The target is a bacterial phosphatidylethanolamine-binding protein.

Target sequence: MRLKSVFENNGFMPAKYTCDAGDNSPEFIIEDVPENTKSFAMTMEDRDSPIRAMVHWIIFNIPADTREMKENKVPQASIQGTNDYGKCSYKGPCPDSSIHRYEFKLFALDRVLEVDERTKKAELENLIRGRTLAEAILTGLYSRD

Starting binder sequence: SMTIAEQIARLLERHVRRLLARNGVDDDELLDEARAVADEIVAAEGDIDRQLRLYNAAMEAVRREVRRQQ

The predicted pose of the binder on its target:
Amino acid sequence: MRLKSVFENNGFMPAKYTCDAGDNSPEFIIEDVPENTKSFAMTMEDRDSPIRAMVHWIIFNIPADTREMKENKVPQASIQGTNDYGKCSYKGPCPDSSIHRYEFKLFALDRVLEVDERTKKAELENLIRGRTLAEAILTGLYSRD
Amino acid sequence: SMTIAEQIARLLERHVRRLLARNGVDDDELLDEARAVADEIVAAEGDIDRQLRLYNAAMEAVRREVRRQQ
């Protein structure tokens, strides 16, 4: 399985996806999807936060027929979980004066999850353990001026 | 087309110049040191962890020196 956007892996994210220009969620293309996929989940995490990794986005129950996620839109029937900023939404990159890595992980799941927007990353990871058919990672870089 | 390493290296040089200008610092030695690190970043092609370590360490060193000159 492969996850693509307008930026290449380890490439710089456009400012429109960040706190500098509107915090729009990125466009994604999903390729090579396992046949028995029943839903997707995706997380975004800042791996370079000073104290600990920060979760910027949690989204799950993405429909199994999804091959494109449009910029600044969530797929119908999908649910956004609670990020480390206490919001059920995408929180764009807003790093300090260094370059940070923002890791998008896509999970192809063998089921639809029976949980809601209160779901945080640790709970999601427990729910998908043993249920993940494939995983894809796309990392974007961002640095503020 | 620039590689990712080349993009990070150019970003380092640009950010050092901005930091010096914003603080009224005219120091060609700091610019030369930043350029030397930018060359190391390009030489680290294929090793994103090393490229980011080089970038972040250089920016911290320049910030520290700018504060010392203030």

The structures and outcomes described here are computed by a structural model, so they are plausible predictions that no measurement has verified.

Which better describes the I8P, N56H variant: a stronger predicted binder than the starting design, or a weaker one? A much weaker one, so the starting design remains the template, the best design so far. I8, in the binder's first helix, lies against the target's hydrophobic F12, I99 and L141, whereas proline only grazes I99 and may also distort the helix. In the third helix, H56 keeps asparagine's hydrogen bond to the target's I99 backbone, which makes proline the likelier cause.

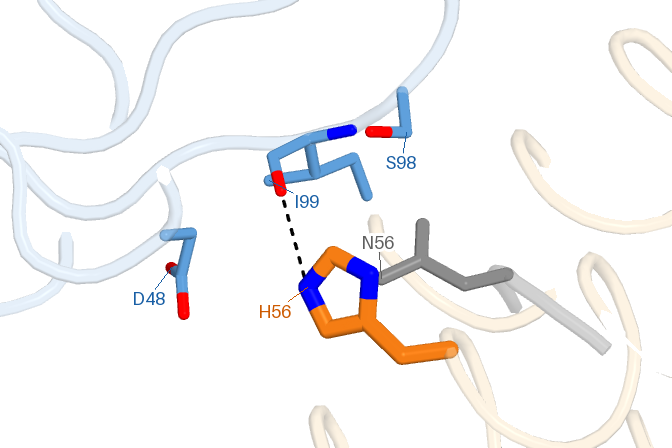
Binder change N56H near target D48, S98 and I99, with the old side chain gray, the new one orange and target residues blue. Each close-up shows one of several predicted models, with close polar atoms joined by dashes; the text follows the consensus of the predictions, so the two can differ.

Do H15K, R35K and Y55H strengthen predicted binding to the target? Yes, and this variant becomes the template. In the first helix, H15 hydrogen-bonds to the target's D145, while the longer, flexible lysine bonds instead to S143 and the backbone of S97. H55 rests on the target's I99 as tyrosine does, and position 35, in the second helix, has no steady contact. Lysine's reach between target loops may explain the gain, though it is not tested alone.

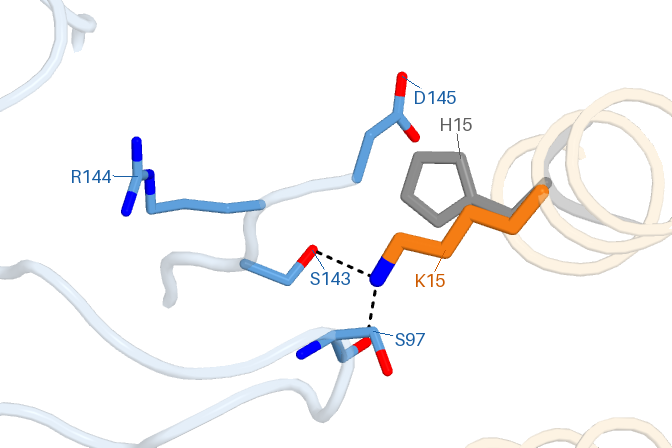
Binder change H15K with target S97, S143, R144 and D145.

Do I48T, H55T and N56L bring a gain in predicted affinity? No, they reduce it. All lie in the third helix. T48 keeps isoleucine's contact with the target's N10 and adds L141, but the short T55 hardly reaches I99. Leucine's side chain cannot form N56's hydrogen bond to the I99 backbone, and it only skims the neighboring S98. A looser hold on this loop probably outweighs the added contact.

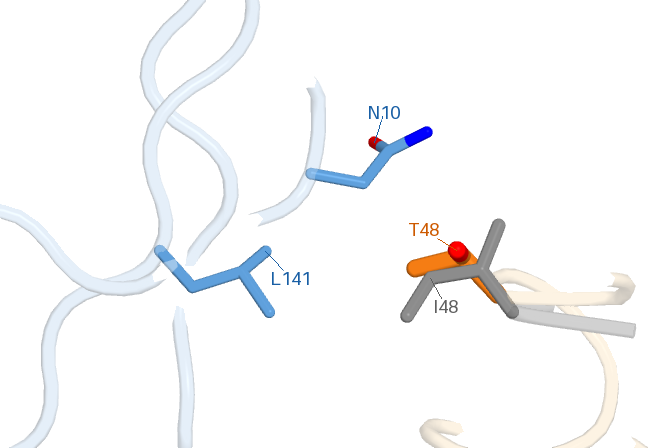
Binder change I48T with target N10 and L141.

Relative to the template, is the I48Y, N56Y, R63N variant modelled as a tighter or a looser binder? Far looser. Y48 still meets the target's N10, but Y56 keeps only the S98 contact and loses the bond to the I99 backbone. Further along the third helix, asparagine lacks R63's reach and its hydrogen bond to the target's S97. These losses or the added aromatic bulk could be responsible.

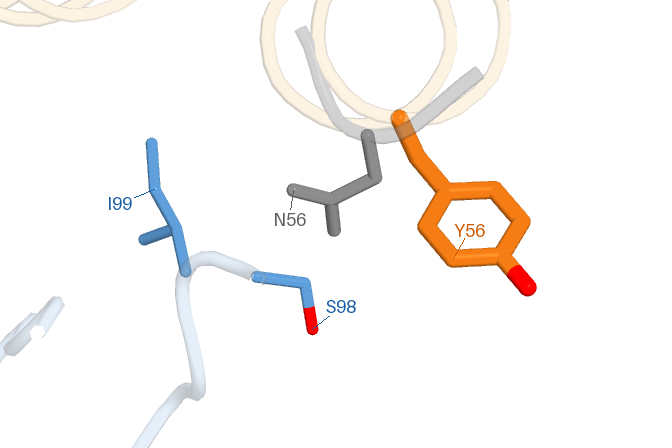
Binder change N56Y with target S98 and I99.

Would swapping the template for the Q7M, L11M, H55N variant improve our hit? No, it is predicted to be a large setback. In the first helix, both methionines keep their predecessors' contact with the target's F12, but M11 loses leucine's hold on I99. N55, smaller than histidine and without its ring, scarcely reaches I99 either. Leaving this hydrophobic side chain poorly covered is a plausible cause.

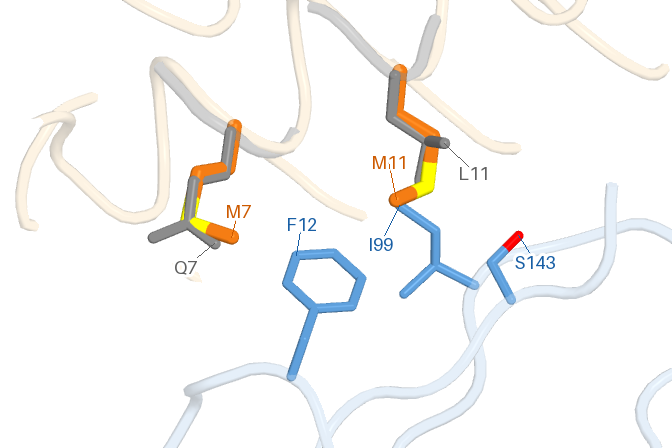
Binder changes L11M and Q7M with target F12, I99 and S143.

Is the R14E, R63I variant better described as a stronger or a weaker predicted binder than the template? A stronger one, and it becomes the template. Position 14, in the first helix, has no steady target contact with either charge. I63 gives up arginine's hydrogen bond to the target's S97 and only brushes that residue. The contacts do not explain the gain, but they suggest this bond is dispensable.

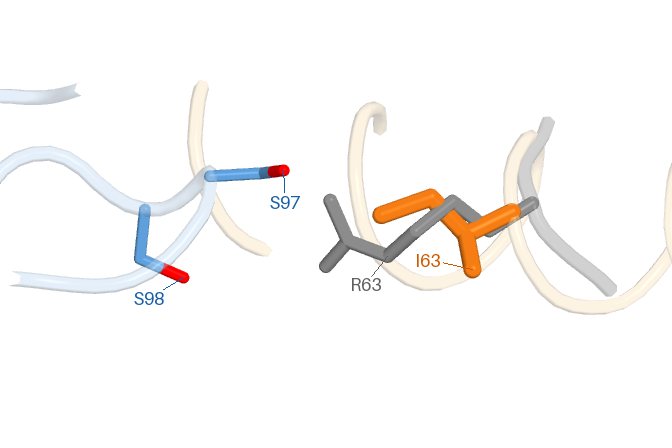
Binder change R63I with target S97 and S98.

Do N23S and I63Q strengthen computed binding? No, it stays about the same, and the template is kept. Neither residue at position 23, in the first helix, engages the target steadily. Glutamine's amide restores a hydrogen bond to the target's S97 where isoleucine makes only glancing contact, another sign that this bond is worth little.

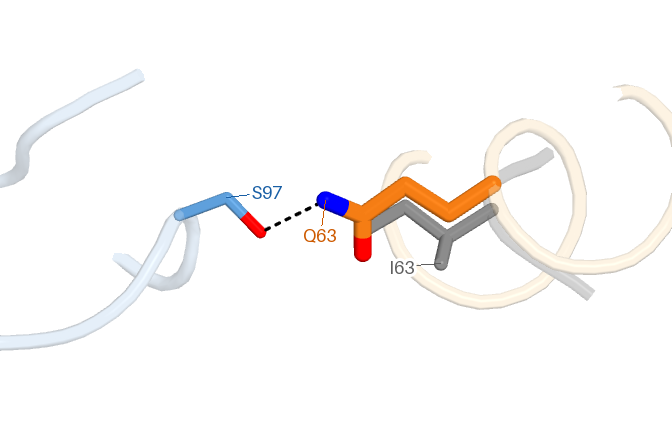
Binder change I63Q with target S97.

Are I8D and R18H expected to raise affinity? No, they lower it sharply. The model cannot place this variant reliably, so its new contacts are unknown. In the template, I8 sits against the target's F12 and I99, and R18, on the same helix, forms a salt bridge with D145. Aspartate would bring a charge to a hydrophobic patch, while the shorter, mostly neutral histidine would be a poor partner for D145.

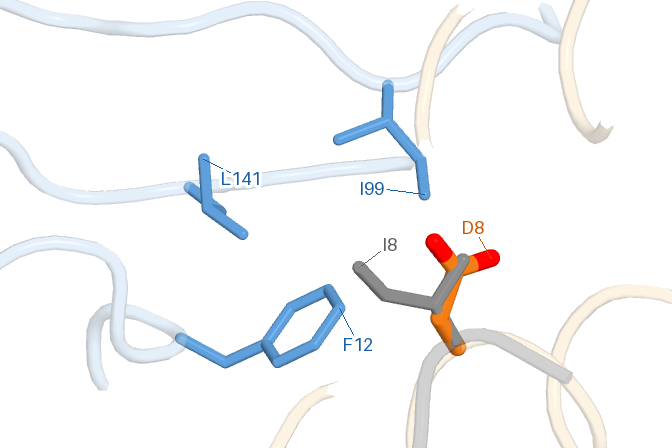
Binder change I8D with target F12, I99 and L141.

Is the I8V, K15R variant predicted to bind more tightly or more loosely than the template? Much more loosely. Valine, one carbon smaller than isoleucine, still touches the target's F12 but no longer I99. R15 preserves lysine's hydrogen bonds to the backbones of the target's S97 and R144 but loses the one to S143. Both changes are conservative, which suggests that at least one position needs a precise fit.

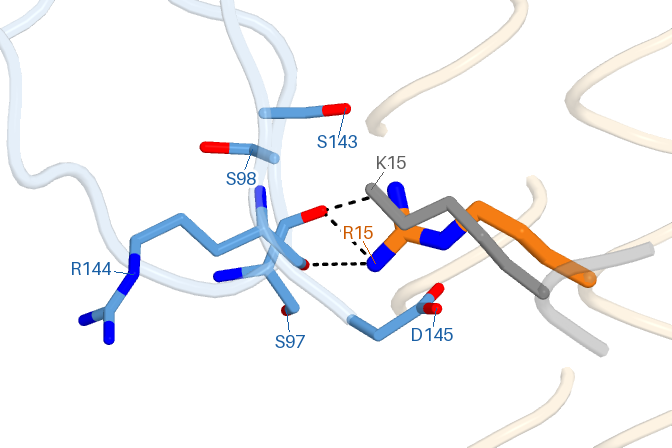
Binder change K15R with target S97, S98, S143, R144 and D145.

Would adopting I4L and Q51M improve our hit? Yes, the model predicts an improvement, and both enter the template. Near the start of the first helix, I4 touches the target's N10, while leucine, branching farther from the backbone, also reaches F12. Position 51, in the third helix, has no steady contact before or after. Fuller coverage of the aromatic F12 is a reasonable explanation, though M51 may help indirectly.

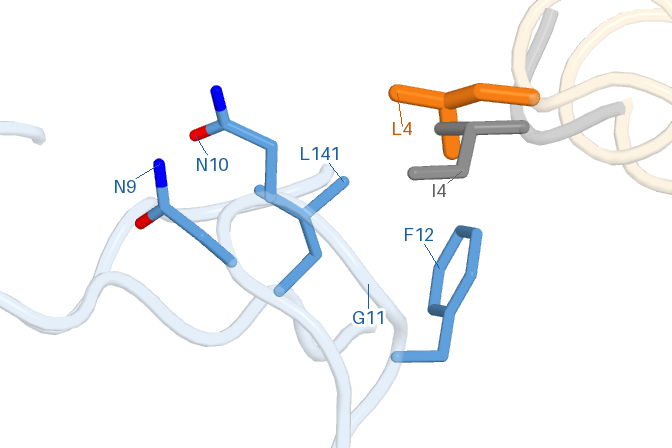
Binder change I4L with target N9, N10, G11, F12 and L141.

Which better describes the D32A, I48L variant in the model: stronger than the template, or weaker? Neither; it binds about equally, and the template stands. Position 32, in the second helix, has no steady target contact either way. L48 keeps isoleucine's contact with the target's N10 and drops L141, at no apparent net cost.

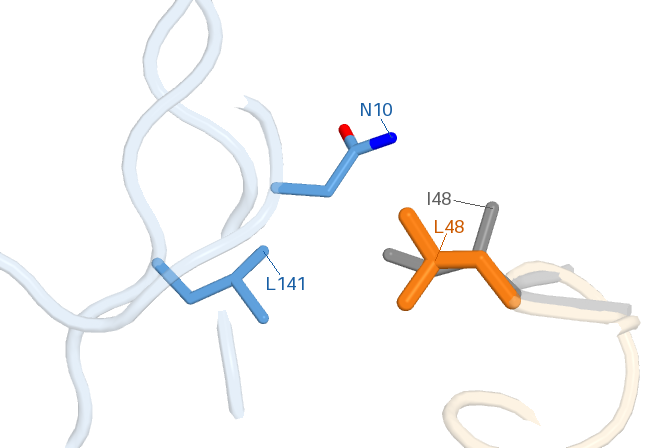
Binder change I48L with target N10 and L141.

Do R18M, D49E and N56D strengthen predicted binding? No, it gets much weaker. Uncharged M18 loses arginine's salt bridge with the target's D145. In the third helix, E49 keeps aspartate's bridge to the target's R101 and adds one to R47. D56 retains asparagine's contacts with S98 and the I99 backbone, but brings a negative charge. The lost bridge or that new charge may be the cause, and pairing with R47 does not compensate.

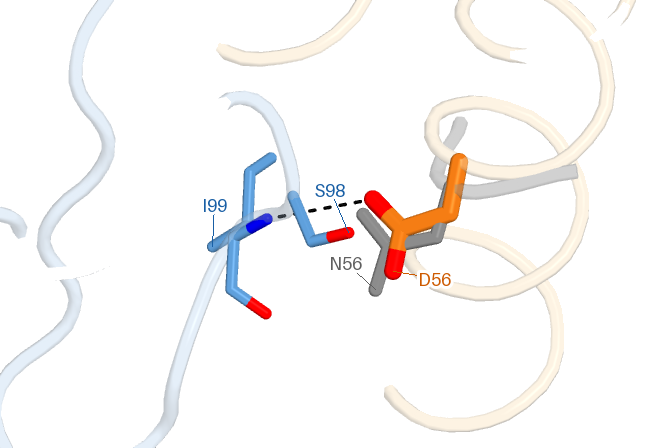
Binder change N56D with target S98 and I99.

Is the combination of R22Y and N56H a gain in computed affinity? No, it is a large loss. R22, late in the first helix, sits just within reach of the target's acidic D145, while neutral tyrosine finds no steady partner. H56 stays against the target's S98 but here lacks asparagine's bond to the I99 backbone. Either loss could matter.

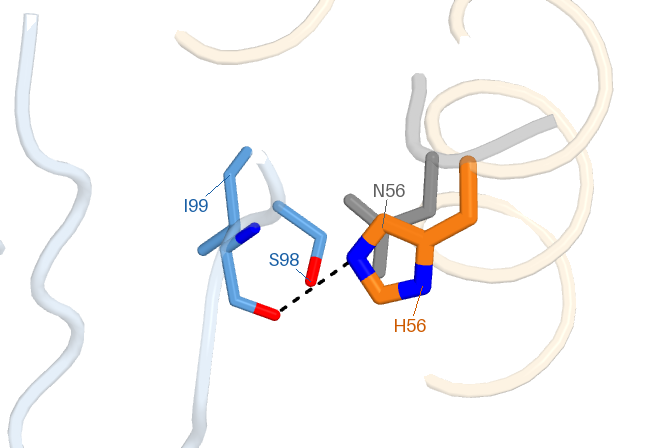
Binder change N56H with target S98 and I99.

Against the template, is the K15R, L52F variant a tighter or a looser binder in the prediction? Far looser, with no dependable bound arrangement to inspect. In the template, K15 bonds to the target's S143 and the S97 and R144 backbones, while L52, in the third helix, fits against I99 and R101. Both replacements are bulkier and may crowd these sites. R15 also appears in an earlier weakened variant, so phenylalanine cannot be singled out.

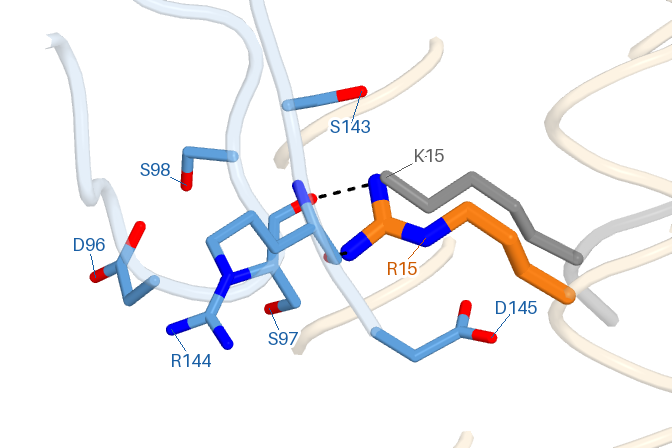
Binder change K15R with target D96, S97, S98, S143, R144 and D145.

Would exchanging the template for the I48L, A61H, V62A variant improve our hit? Yes, it is a predicted improvement and becomes the template. L48 again keeps the target's N10 and lets go of L141, which the binder's L4 now touches. Positions 61 and 62, in the third helix, have no steady target contact before or after. Since I48L makes no difference alongside D32A, these two may help indirectly, but the contacts give no clear explanation.

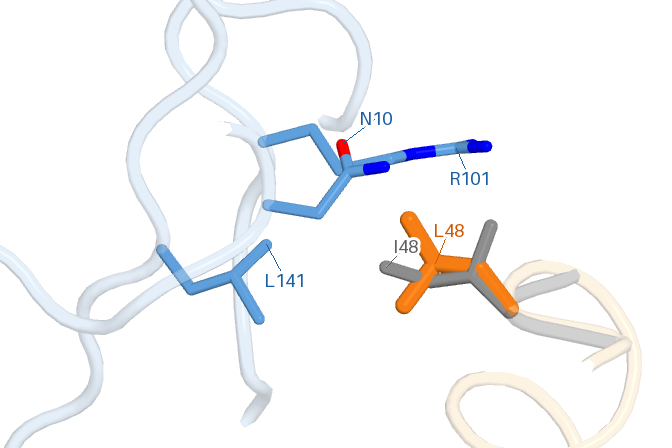
Binder change I48L with target N10, R101 and L141.

Is the L48K, I63L variant predicted to be stronger or weaker than the template? Much weaker. K48 adds a hydrogen bond to leucine's contact with the target's N10, but puts a positive charge near the target's R101. L63, like isoleucine, only skims S97. Elsewhere the binder's L11 loses I99, and L52 replaces L4 against L141. Charge repulsion may be shifting the binder on its site.

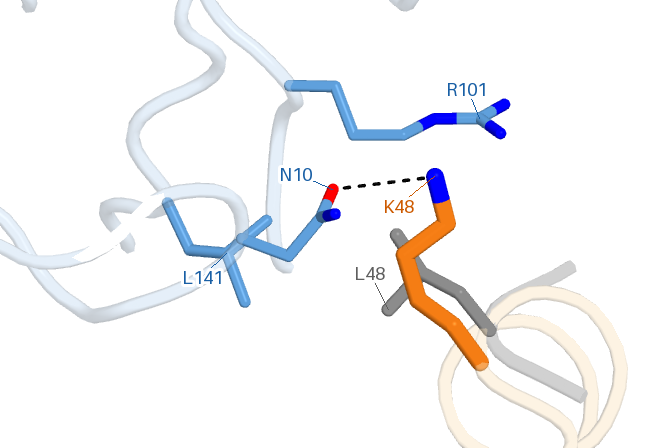
Binder change L48K with target N10, R101 and L141.

Do L4W and L52W strengthen modelled binding? No, it weakens greatly, and the model finds no trustworthy placement for the binder. In the template, L4 nestles against the target's N10, F12 and L141, and L52 against I99 and R101. Tryptophan is probably too large for one or both spaces.

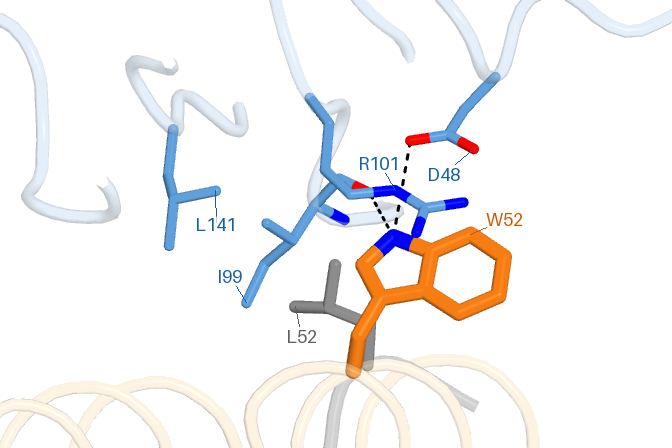
Binder change L52W with target D48, I99, R101 and L141.

The best design overall carries I4L, R14E, H15K, R35K, I48L, Q51M, Y55H, A61H, V62A and R63I. It is predicted to bind far better than the starting design, with a confidently modelled interface.

Final binder sequence: SMTLAEQIARLLEEKVRRLLARNGVDDDELLDEAKAVADEIVAAEGDLDRMLRLHNAAMEHAIREVRRQQ

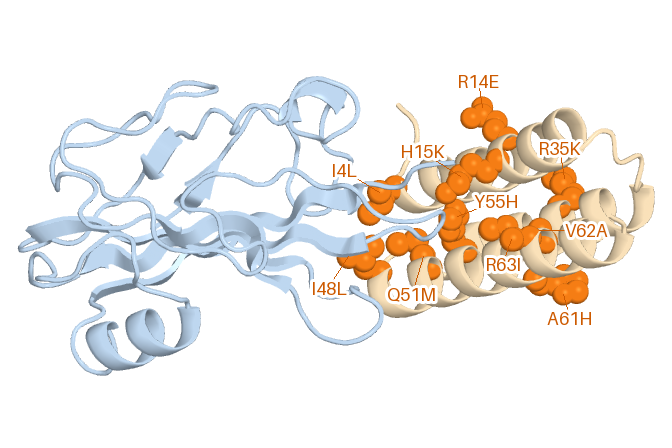
The final complex, with the target pale blue, the binder pale orange and side chains that differ from the start as orange spheres.

What does this target want from a binder? The predictions favor medium-sized aliphatic side chains over its F12, I99 and L141, supplied by the binder's L4, I8, L11 and L52, with a ring such as H55 also covering I99. Around this core, they favor the binder's K15 bonding to the target's S143 and nearby backbone, and N56 bonding to the I99 backbone. They also favor complementary charges, with the binder's R18 and R22 facing D145 and its D49 facing R101. Binder position 48 accepts leucine or isoleucine beside the target's N10, and position 63 needs no hydrogen bond.

Because the changes come in groups, the warnings apply to combinations more firmly than to single residues. The predictions disfavor proline, aspartate or valine at binder position 8, bulky aromatics at 4 and 52, arginine at 15, small polar residues at 55, replacing R18 or N56, and a positive charge at 48 near the target's R101.